A glycine near the start of a helix leaves a patch of bare backbone on the surface of the target, glucan endo-1,3-beta-glucosidase GV from a monocot plant. Around it lie leucines, arginines and a loop bearing an aspartate. The binder is a 65-residue miniprotein, with a long N-terminal loop followed by two helices. All structures and binding outcomes here come from computer modelling of the interface, and none has been measured.

Target sequence: MGAVHGVCYGMVGDNLPSRSDVVQLYKSRNIHAMRIYNPDQEALTALRGSGIFLILDVGGVDEVRRLGRDPSYAAGWVRSNVQAYYPDVLIRYIAVGNEVPAGDTGIILLAMQNVHNALASANLSSSIKVSTAVRFDVITNSFPPSSGVFRDPSGLVPIARFLDSTGAPFLANVYPYFAYRDDRGQNIRLNYATLQPGTTVRDNGNGLTYTSLFDAMVDSIYAALEKAGTPNVRVVVSESGWPSAGGFGASVENARNYNQGLIDHIRSGTPKRPGAIETYIFAMFNENRKPGDEVERNFGLFFPNKQPVYPTTFPN

Starting binder: MKKRNRRDNLLTPEEAKKILKDYIEIFKDLVENGKKEKDPKKKKQYFNSAKLLLQVMIDLVEFYF

Folding the sequences together gives this model.
């Protein structure tokens, strides 16, 4: 049985523990799945025999373009980064790009096909699925959830069809925090945004009732997938989190409520899709070199010294 | 993360035109590499990628033009 909950291992920091220490922290905290953002050799070596499932991103857009343009390059990539480690490293998904802009969706599709074909040639394509991790803004009209559609179907519908045909999940980065922050707390109640009780919202278009913004956002993705003709594509939440400091709505209390609420909630799924939803919390550590707004450096469950920012409990 | 503009996931007509030109060049390279390739399996992969990209270009034209 695969893990239902994971944590993203972001590495944009100059004070983070060794890869071996990080793997041991995952194990000691009962965290059964990890996402990394490139084929870091030290991390892959440390993951051997660990029992931790892995989403392995290929890296940046330049790598995605190389994979898309050249099937032989993709075969080499799979040999070096997958065959050299699997099954000692439990690679579950390969993410071909993370939040890549619309102009590169055609190249993403070619790269996904080439990586999938290379896995098939190695007899691994039934075990290791190929996808791409999208920013939530690929969905437009996300309120109410039933109104959700792909903003650019020329890019996303072919991707969704690929995922359907190969049995791969749709990987989505879903952040109620940013929706709440952008709303400035005016229309979105904090308890709805942080997976806490007290607010219900009815979607008259599908007749369902929502008790969290997380569920509403995920079900807007399912609405888009249904309208694209791919209702059976499963959503995996490849990032979700809440910052403990650095901006509006960011606090230790809110971050703990969201992330513990998420850990407790994902076994139940959403109103459109009951049952467990595979989810990766962003992120394992505060990342002191991450660019952008101050909140971006405060997403960690742990400080770089491996002390918790706040207590959390992952189930066995 | 700042409020994300809808343009982050839509192209302007000028951006779509530029992307189409890039895809045409990639398509030409895929066909040429397919013609040069000696391994029948890899040869088919080049041509299948070219066919997939052609459909992507059709969809791009239909949506943006």
């Amino acid at each position: 049985m695969g893990a239902v909950h994971g944590v993203c291992y972001g590495m944009v920091g100059d004070n983070l523990p060794s890869r071996s220490d990080v793997v041991q922290l995952y194990k000691s905290r009962n965290i059964h799945a990890m996402r990394i953002y490139n084929p870091d050799q030290e991390a892959l070596t440390a993951l051997r025999g660990s029992g931790i499932f892995l989403i392995l991103d290929v890296g940046g857009v330049d790598e995605v373009r190389r994979l898309g343009r050249d099937p032989s390059y993709a075969a080499g990539w799979v040999r070096s980064n997958v065959q050299a480690y699997y099954p000692d490293v439990l690679i579950r998904y390969i993410a071909v790009g993370n939040e890549v802009p619309a102009g590169d969706t055609g190249i993403i599709l070619l790269a996904m096909q080439n990586v999938h074909n290379a896995l098939a040639s190695a007899n691994l394509s039934s075990s290791i699925k190929v996808s791409t991790a999208v920013r939530f803004d690929v969905i437009t009209n996300s309120f109410p959830p039933s109104s959700g559609v792909f903003r650019d179907p020329s890019g996303l519908v072919p991707i969704a069809r690929f995922l359907d045909s190969t049995g791969a999940p749709f990987l989505a980065n879903v952040y109620p925090y940013f929706a709440y922050r952008d709303d400035r707390g005016q229309n979105i109640r904090l308890n709805y945004a942080t997976l806490q009780p007290g607010t219900t919202v009815r979607d008259n278009g599908n007749g369902l009732t929502y008790t969290s913004l997380f569920d509403a956002m995920v079900d807007s993705i399912y609405a888009a997938l249904e309208k694209a003709g791919t209702p059976n594509v499963r959503v995996v939440v490849s990032e979700s989190g809440w910052p403990s400091a650095g901006g509006f709505g960011a606090s230790v209390e809110n971050a703990r409520n969201y992330n513990q609420g998420l850990i407790d909630h994902i076994r139940s799924g959403t109103p459109k899709r009951p049952g467990a939803i595979e989810t990766y919390i962003f992120a394992m550590f505060n990342e002191n070199r991450k660019p952008g707004d101050e909140v971006e450096r405060n997403f960690g469950l742990f400080f770089p010294n491996k002390q918790p920012v706040y207590p959390t409990t992952f189930p066995n | 993360m700042k409020k994300r503009n809808r343009r982050d996931n839509l192209l302007t007509p000028e951006e779509a035109k530029k992307i189409l030109k890039d895809y045409i060049e990639i398509f030409k390279d895929l066909v040429e590499n397919g013609k040069k390739e000696k391994d029948p399996k890899k040869k088919k992969q080049y041509f299948n990628s070219a066919k997939l990209l052609l459909q992507v270009m059709i969809d791009l034209v239909e949506f943006y033009f």

Every mutation is in the binder, and each mutant is compared with its parent, the best design up to that point.

## Mutant 1: Arg6His + Tyr23Phe

Arg6His + Tyr23Phe is predicted to bind more weakly and is dropped. Tyr23, in the binder's first helix, hydrogen-bonds to the backbone of target Gly103 and Gly106. Phenylalanine still rests on Gly106 but has no hydroxyl for those bonds. That may explain the loss, although the loop mutation, which removes a positive charge near target Arg151, could contribute.

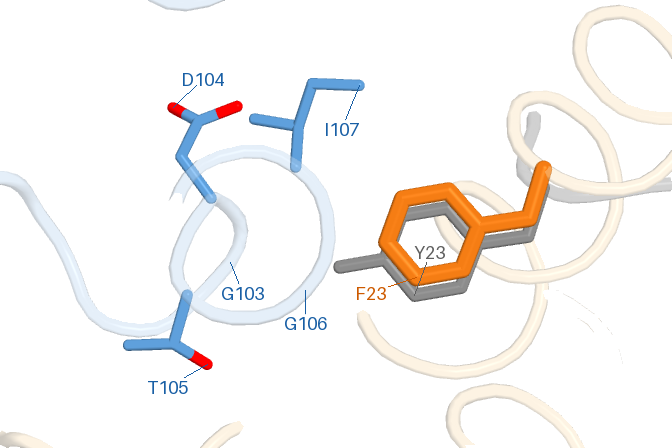
Tyr23Phe beside target Gly103 and Gly106, with the old side chain gray, the new one orange and target residues blue. Throughout, dashed lines are the polar contacts of just the one model drawn; the text goes by what most predictions agree on, which may be fewer bonds.

## Mutant 2: Arg6Gln + Asp59His

Computed binding stays about level with Arg6Gln + Asp59His, so the parent stands. Gln6 avoids the like-charge pairing with target Arg151, and His59, in the second helix, reaches target Pro158 as well as Ser154. Polar links to target Arg69, Asp70 and Asn114 disappear, perhaps offsetting the added packing.

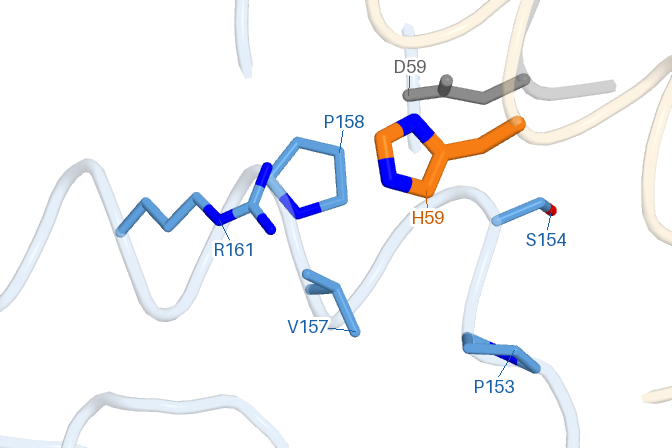
Asp59His near target Ser154 and Pro158.

## Mutant 3: Asn9Gly + Leu52Asn

With Asn9Gly + Leu52Asn, computed binding goes down sharply, and neither mutation is kept. In the parent, loop residue Asn9 hydrogen-bonds to target Asp137, while Leu52 in the second helix lies against target Leu109, Leu110 and Gln113. The mutant cannot be placed reliably on the target. A polar amide probably suits that leucine patch poorly, but glycine may also loosen the loop.

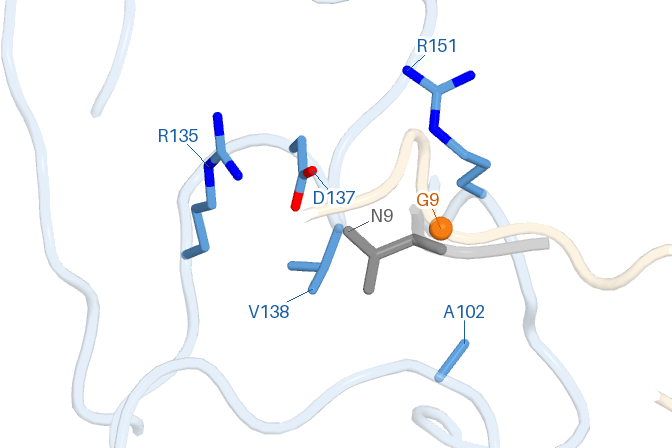
Asn9Gly near target Asp137 and Val138.

## Mutant 4: Leu10Ala + Tyr46Trp

Leu10Ala + Tyr46Trp is predicted to bind more tightly and becomes the parent. Ala10 keeps the loop's contact with target Arg151 and Asp152. In the second helix, Trp46 trades tyrosine's hydrogen bond to target Asp70 for packing against it, and stays on target Pro71. The broader ring may cover the proline better, but the binder also shifts, and neither mutation is tested alone.

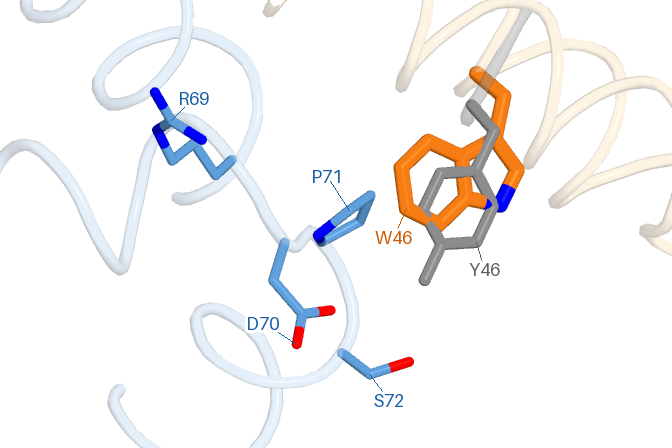
Tyr46Trp beside target Asp70 and Pro71.

## Mutant 5: Ser49Asn

Computed binding goes up by a large margin with Ser49Asn, which is carried forward. Serine at this second-helix position only grazes target Leu110 and Asn114. Asparagine settles against Leu110 and hydrogen-bonds to Asn114, though binder Leu52 gives up its own contact with Leu110. The longer amide appears to span a gap that serine leaves open.

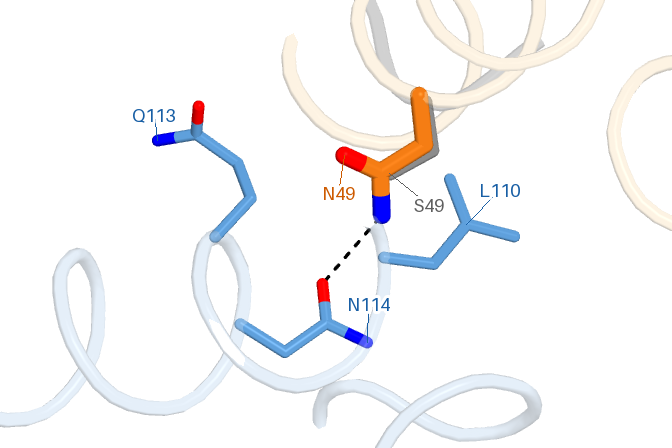
Ser49Asn among target Leu110, Gln113 and Asn114.

## Mutant 6: Tyr23Leu

Tyr23Leu is predicted to bind more weakly, so tyrosine stays. Leucine neither bonds to the backbone of target Gly103 and Gly106 nor finds any lasting contact, and the binder moves. This suggests that a purely hydrophobic side chain is a poor match for the exposed backbone.

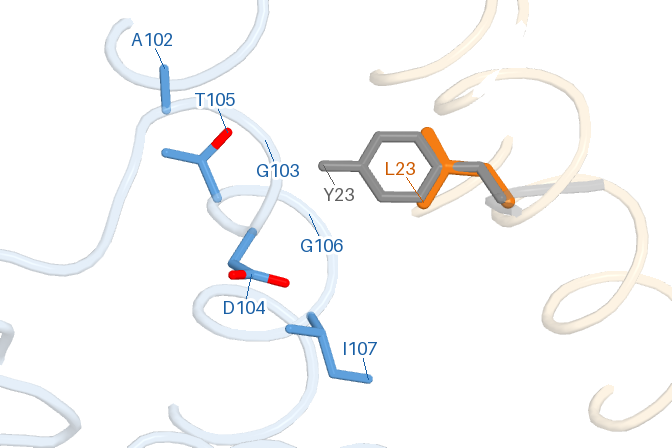
Tyr23Leu facing target Gly103 and Gly106.

## Mutant 7: Lys2Gln + Ile26Met

Lys2Gln + Ile26Met sends computed binding down and is set aside. Near the N-terminus, Gln2 gains a backbone hydrogen bond with target Glu296. Met26 in the first helix keeps isoleucine's contact with target Arg69 and adds Ile107. However, binder Asp29 loses its salt bridge to Arg69, and binder Leu53 leaves target Gly106 and Leu110. The longer methionine may disturb its neighbours.

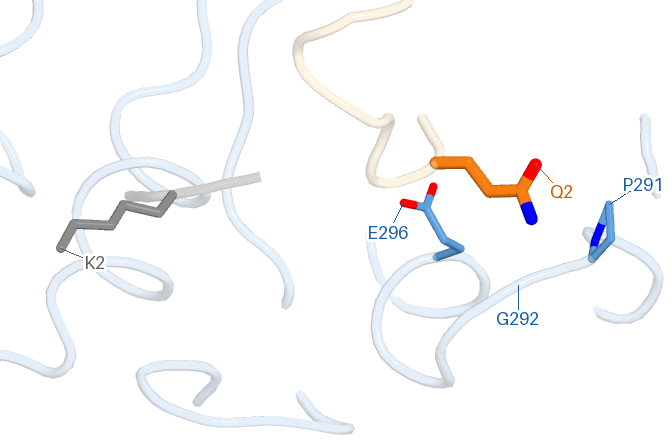
Lys2Gln near target Glu296, with the old binder laid onto the new pose.

## Mutant 8: Lys3Glu + Tyr64Val

Weaker binding is predicted for Lys3Glu + Tyr64Val, and the parent is retained. Loop position 3 only brushes target Arg135 with either charge. Tyr64, at the end of the second helix, both lies against target Asp152 and hydrogen-bonds to it, whereas the short, nonpolar valine does neither. That loss is the likelier cause.

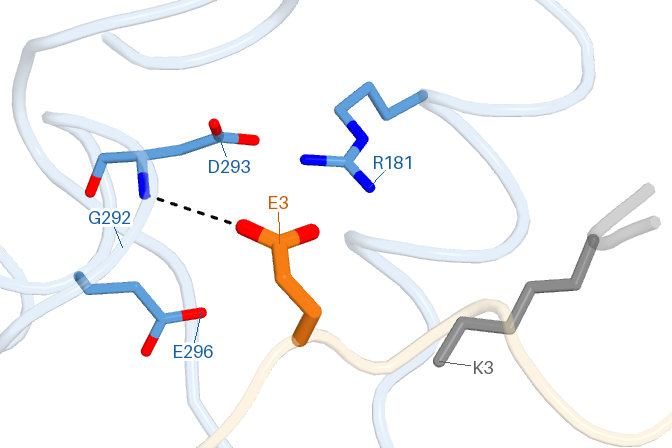
Lys3Glu with target Arg181, Asp293 and Glu296, the old binder superimposed on the new pose.

## Mutant 9: Lys3Asn + Ile26Tyr

Computed binding goes down with Lys3Asn + Ile26Tyr, and both mutations are discarded. Position 3 remains at the fringe of the interface, and Tyr26 meets target Arg69 as isoleucine does. Binder Leu53 loses contact with target Gly106, so the bulkier ring may unsettle nearby packing while adding none of its own.

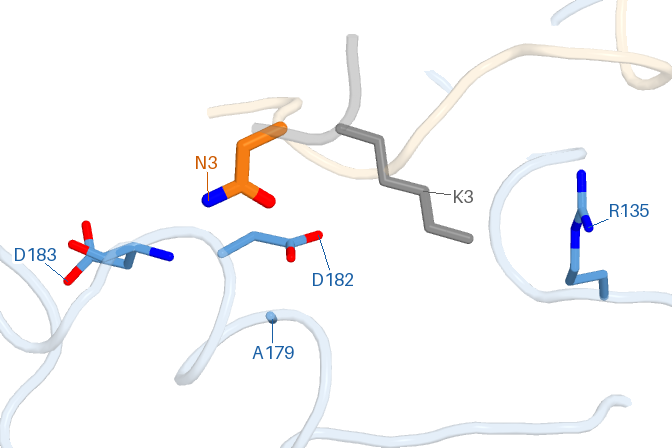
Lys3Asn near target Arg135, Ala179 and Asp182.

## Mutant 10: Ala10Tyr + Asn48Ser

Ala10Tyr + Asn48Ser is predicted to bind more weakly and is not kept. Ala10 touches target Arg151 and Asp152, but tyrosine retains only Arg151. Position 48, in the second helix, has no lasting target contact in either form. Binder Leu53 again leaves target Gly106, though these small changes give no clear explanation.

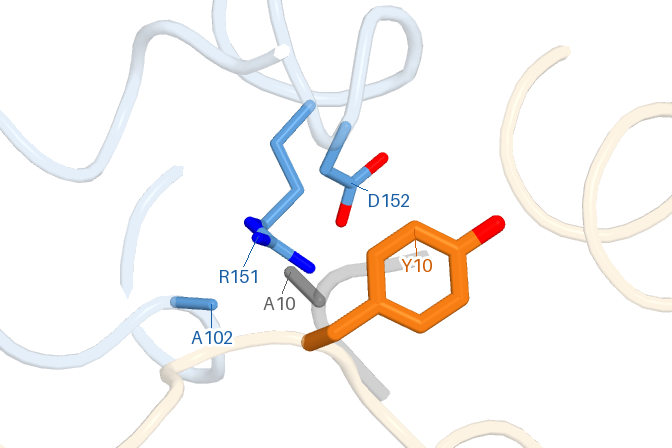
Ala10Tyr beside target Arg151 and Asp152.

## Mutant 11: Asp22Glu + Asp59Gly

With Asp22Glu + Asp59Gly, computed binding goes up, making this the new parent. Asp22 in the first helix has no stable partner on the target, while glutamate, one methylene longer, forms a salt bridge with target Arg65. Gly59 largely releases target Ser154. The binder shifts, bringing its Tyr23 onto target Ile107 and its Phe63 onto target Asp152. The salt bridge is a plausible cause, but either mutation could be responsible.

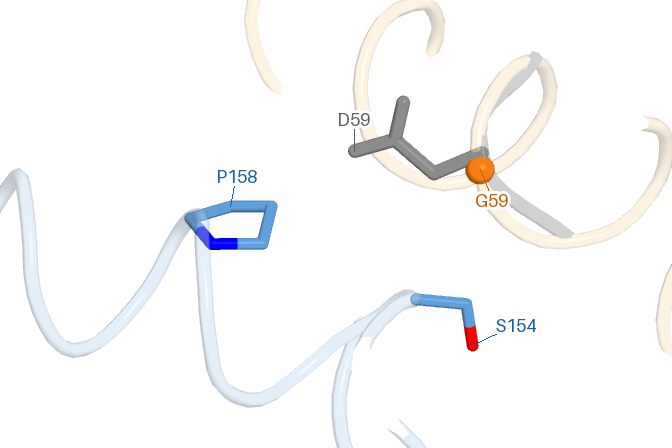
Asp59Gly near target Ser154 and Pro158.

## Mutant 12: Leu52Asn + Leu53Phe

Leu52Asn + Leu53Phe is predicted to bind far more weakly, and both leucines stay. Phe53 preserves the contacts with target Gly106 and Leu110, but Asn52 scarcely reaches target Leu109 and Gln113, which leucine covers. Both mutants containing Leu52Asn show large predicted losses, pointing to a need for hydrophobic packing there, although neither isolates it.

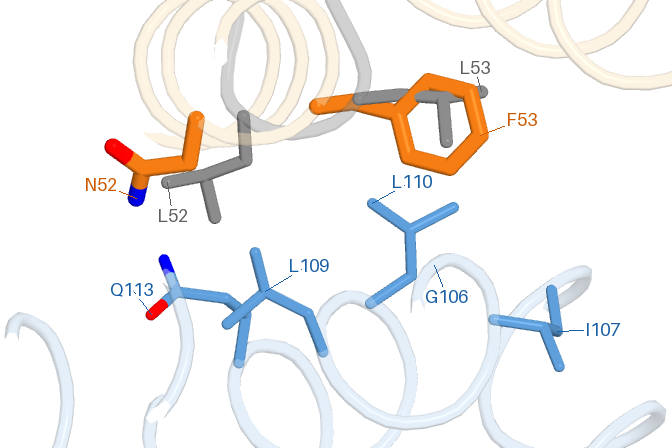
Leu52Asn and Leu53Phe facing target Gly106, Leu109, Leu110 and Gln113.

## Mutant 13: Ala10Lys

Ala10Lys leaves computed binding essentially unchanged, and alanine remains. The loop residue's contact moves from target Asp152 to Arg151, and no salt bridge forms. A nearby acidic residue seems insufficient to make a positive charge useful here.

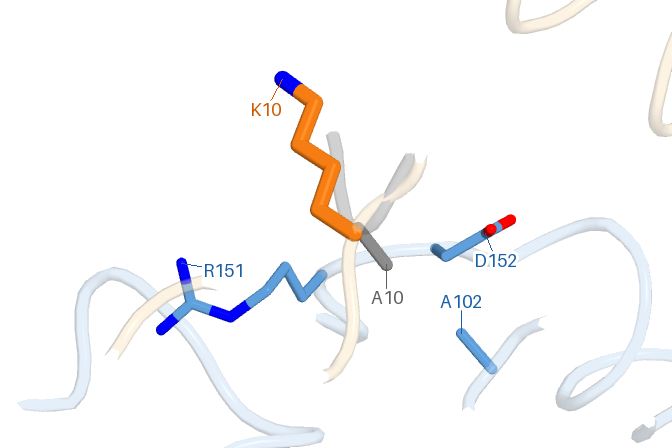
Ala10Lys near target Arg151 and Asp152.

## Mutant 14: Ala10Val + Tyr23Arg

Computed binding goes down steeply for Ala10Val + Tyr23Arg, which is dropped. Val10 swaps target Asp152 for Arg151, as lysine does without penalty, so suspicion falls on position 23. Arginine keeps the backbone bond to target Gly103 but loses Gly106 and Ile107. The binder shifts, pulling its Leu53 and Val56 off target Gly106 and its Leu60 off target Ser154. A long, charged side chain may be hard to accommodate beside this packing.

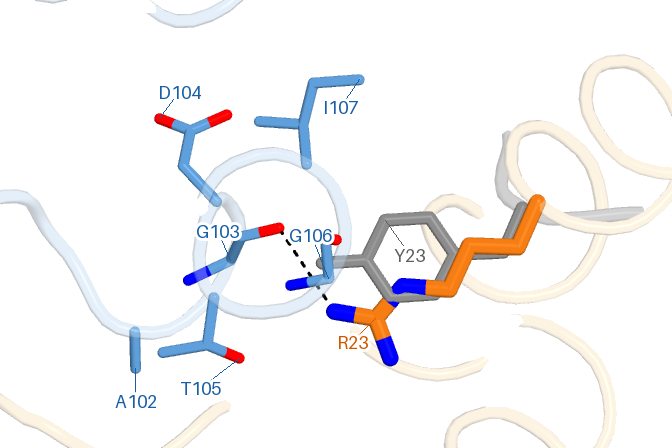
Tyr23Arg beside target Gly103, Gly106 and Ile107.

## Mutant 15: Arg4Ala + Tyr23Asn

Arg4Ala + Tyr23Asn is predicted to bind about as tightly as the parent, which is kept. Loop position 4 has no lasting target contact before or after. Asn23 loses all of tyrosine's contacts, while the binder shifts and its Asn9 meets target Val138. The contacts do not explain why this is tolerated, but it cautions against treating the tyrosine's hydrogen bonds as indispensable.

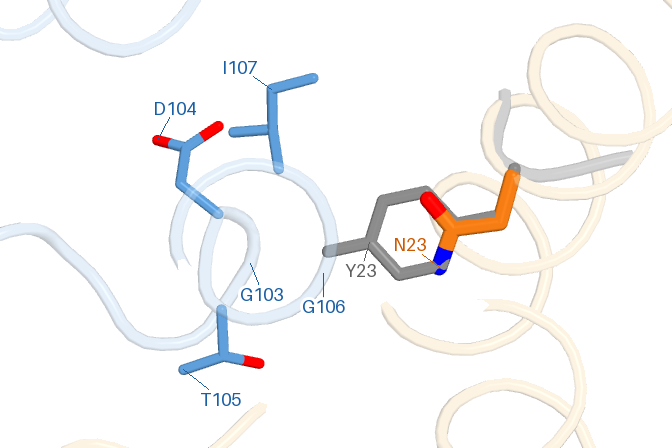
Tyr23Asn facing target Gly103, Gly106 and Ile107.

## Mutant 16: Asp8Leu + Tyr64Ala

For Asp8Leu + Tyr64Ala, computed binding goes down, so the parent stands. In the loop, Leu8 exchanges a glancing contact with target Arg151 for packing against Asp137. Ala64 loses both the hydrogen bond and the packing with target Asp152, and binder Phe63 also leaves that residue as the pose changes. The result echoes Tyr64Val and suggests that tyrosine secures this end of the helix.

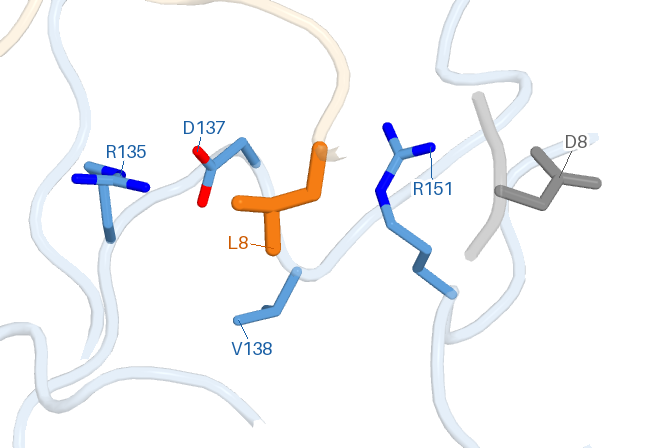
Asp8Leu near target Asp137 and Arg151, with the old binder overlaid on the new pose.

## Mutant 17: Ile19Thr

Predicted binding holds about steady with Ile19Thr, and isoleucine is retained. Both residues touch target Gly103 from the first helix, and binder Leu11 joins that contact in the mutant. A smaller, more polar branched side chain appears to be enough here.

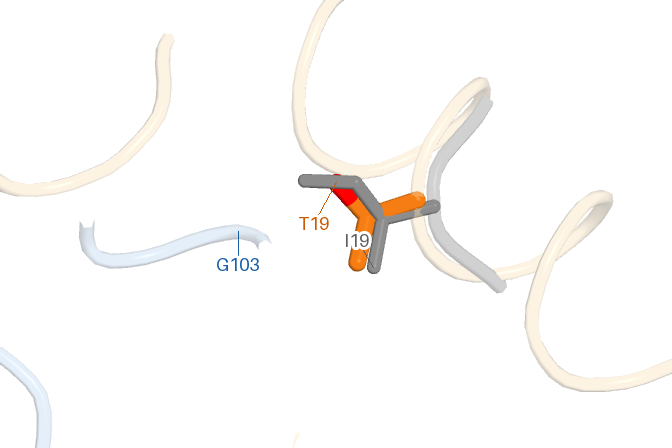
Ile19Thr beside target Gly103.

## The resulting design

The best design is mutant 11, which carries Leu10Ala + Asp22Glu + Tyr46Trp + Ser49Asn + Asp59Gly and is predicted to bind far more tightly than the starting binder. Its interface is modelled with confidence.

Final binder: MKKRNRRDNALTPEEAKKILKEYIEIFKDLVENGKKEKDPKKKKQWFNNAKLLLQVMIGLVEFYF

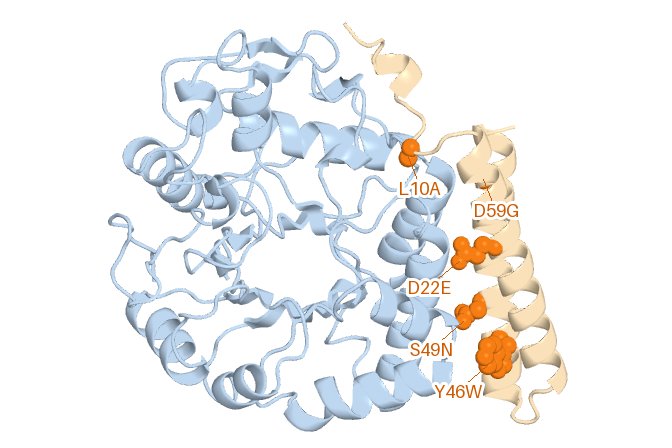
The whole final complex, with the target pale blue, the binder pale orange and side chains that differ from the start as orange spheres.

## What this target wants

The predictions favor a hydrophobic helix face, with binder Leu52, Leu53 and Val56 covering target Gly106, Leu109, Leu110 and Pro158. Beside it they favor an amide at binder position 49 that reaches target Asn114, the only gain traced to a single mutation.

Aromatic residues are favored toward both ends of that helix: binder Trp46 on target Pro71, and binder Tyr64 bonded to target Asp152. On the first helix, the acidic Glu22 and Asp29 pair with target Arg65 and Arg69. Support for Trp46, Glu22, Leu52 and Tyr64 comes from double mutants and is therefore less direct.

Tyrosine is a sound choice at binder position 23, over the target's exposed glycine backbone. Mutants with phenylalanine, leucine or arginine there are predicted to bind more weakly, although one with asparagine holds level. The binder's N-terminal loop makes changeable contacts and offers no clear anchor. The predictions argue against asparagine at binder position 52, small nonpolar residues at 64, and side chains longer or bulkier than isoleucine at 26.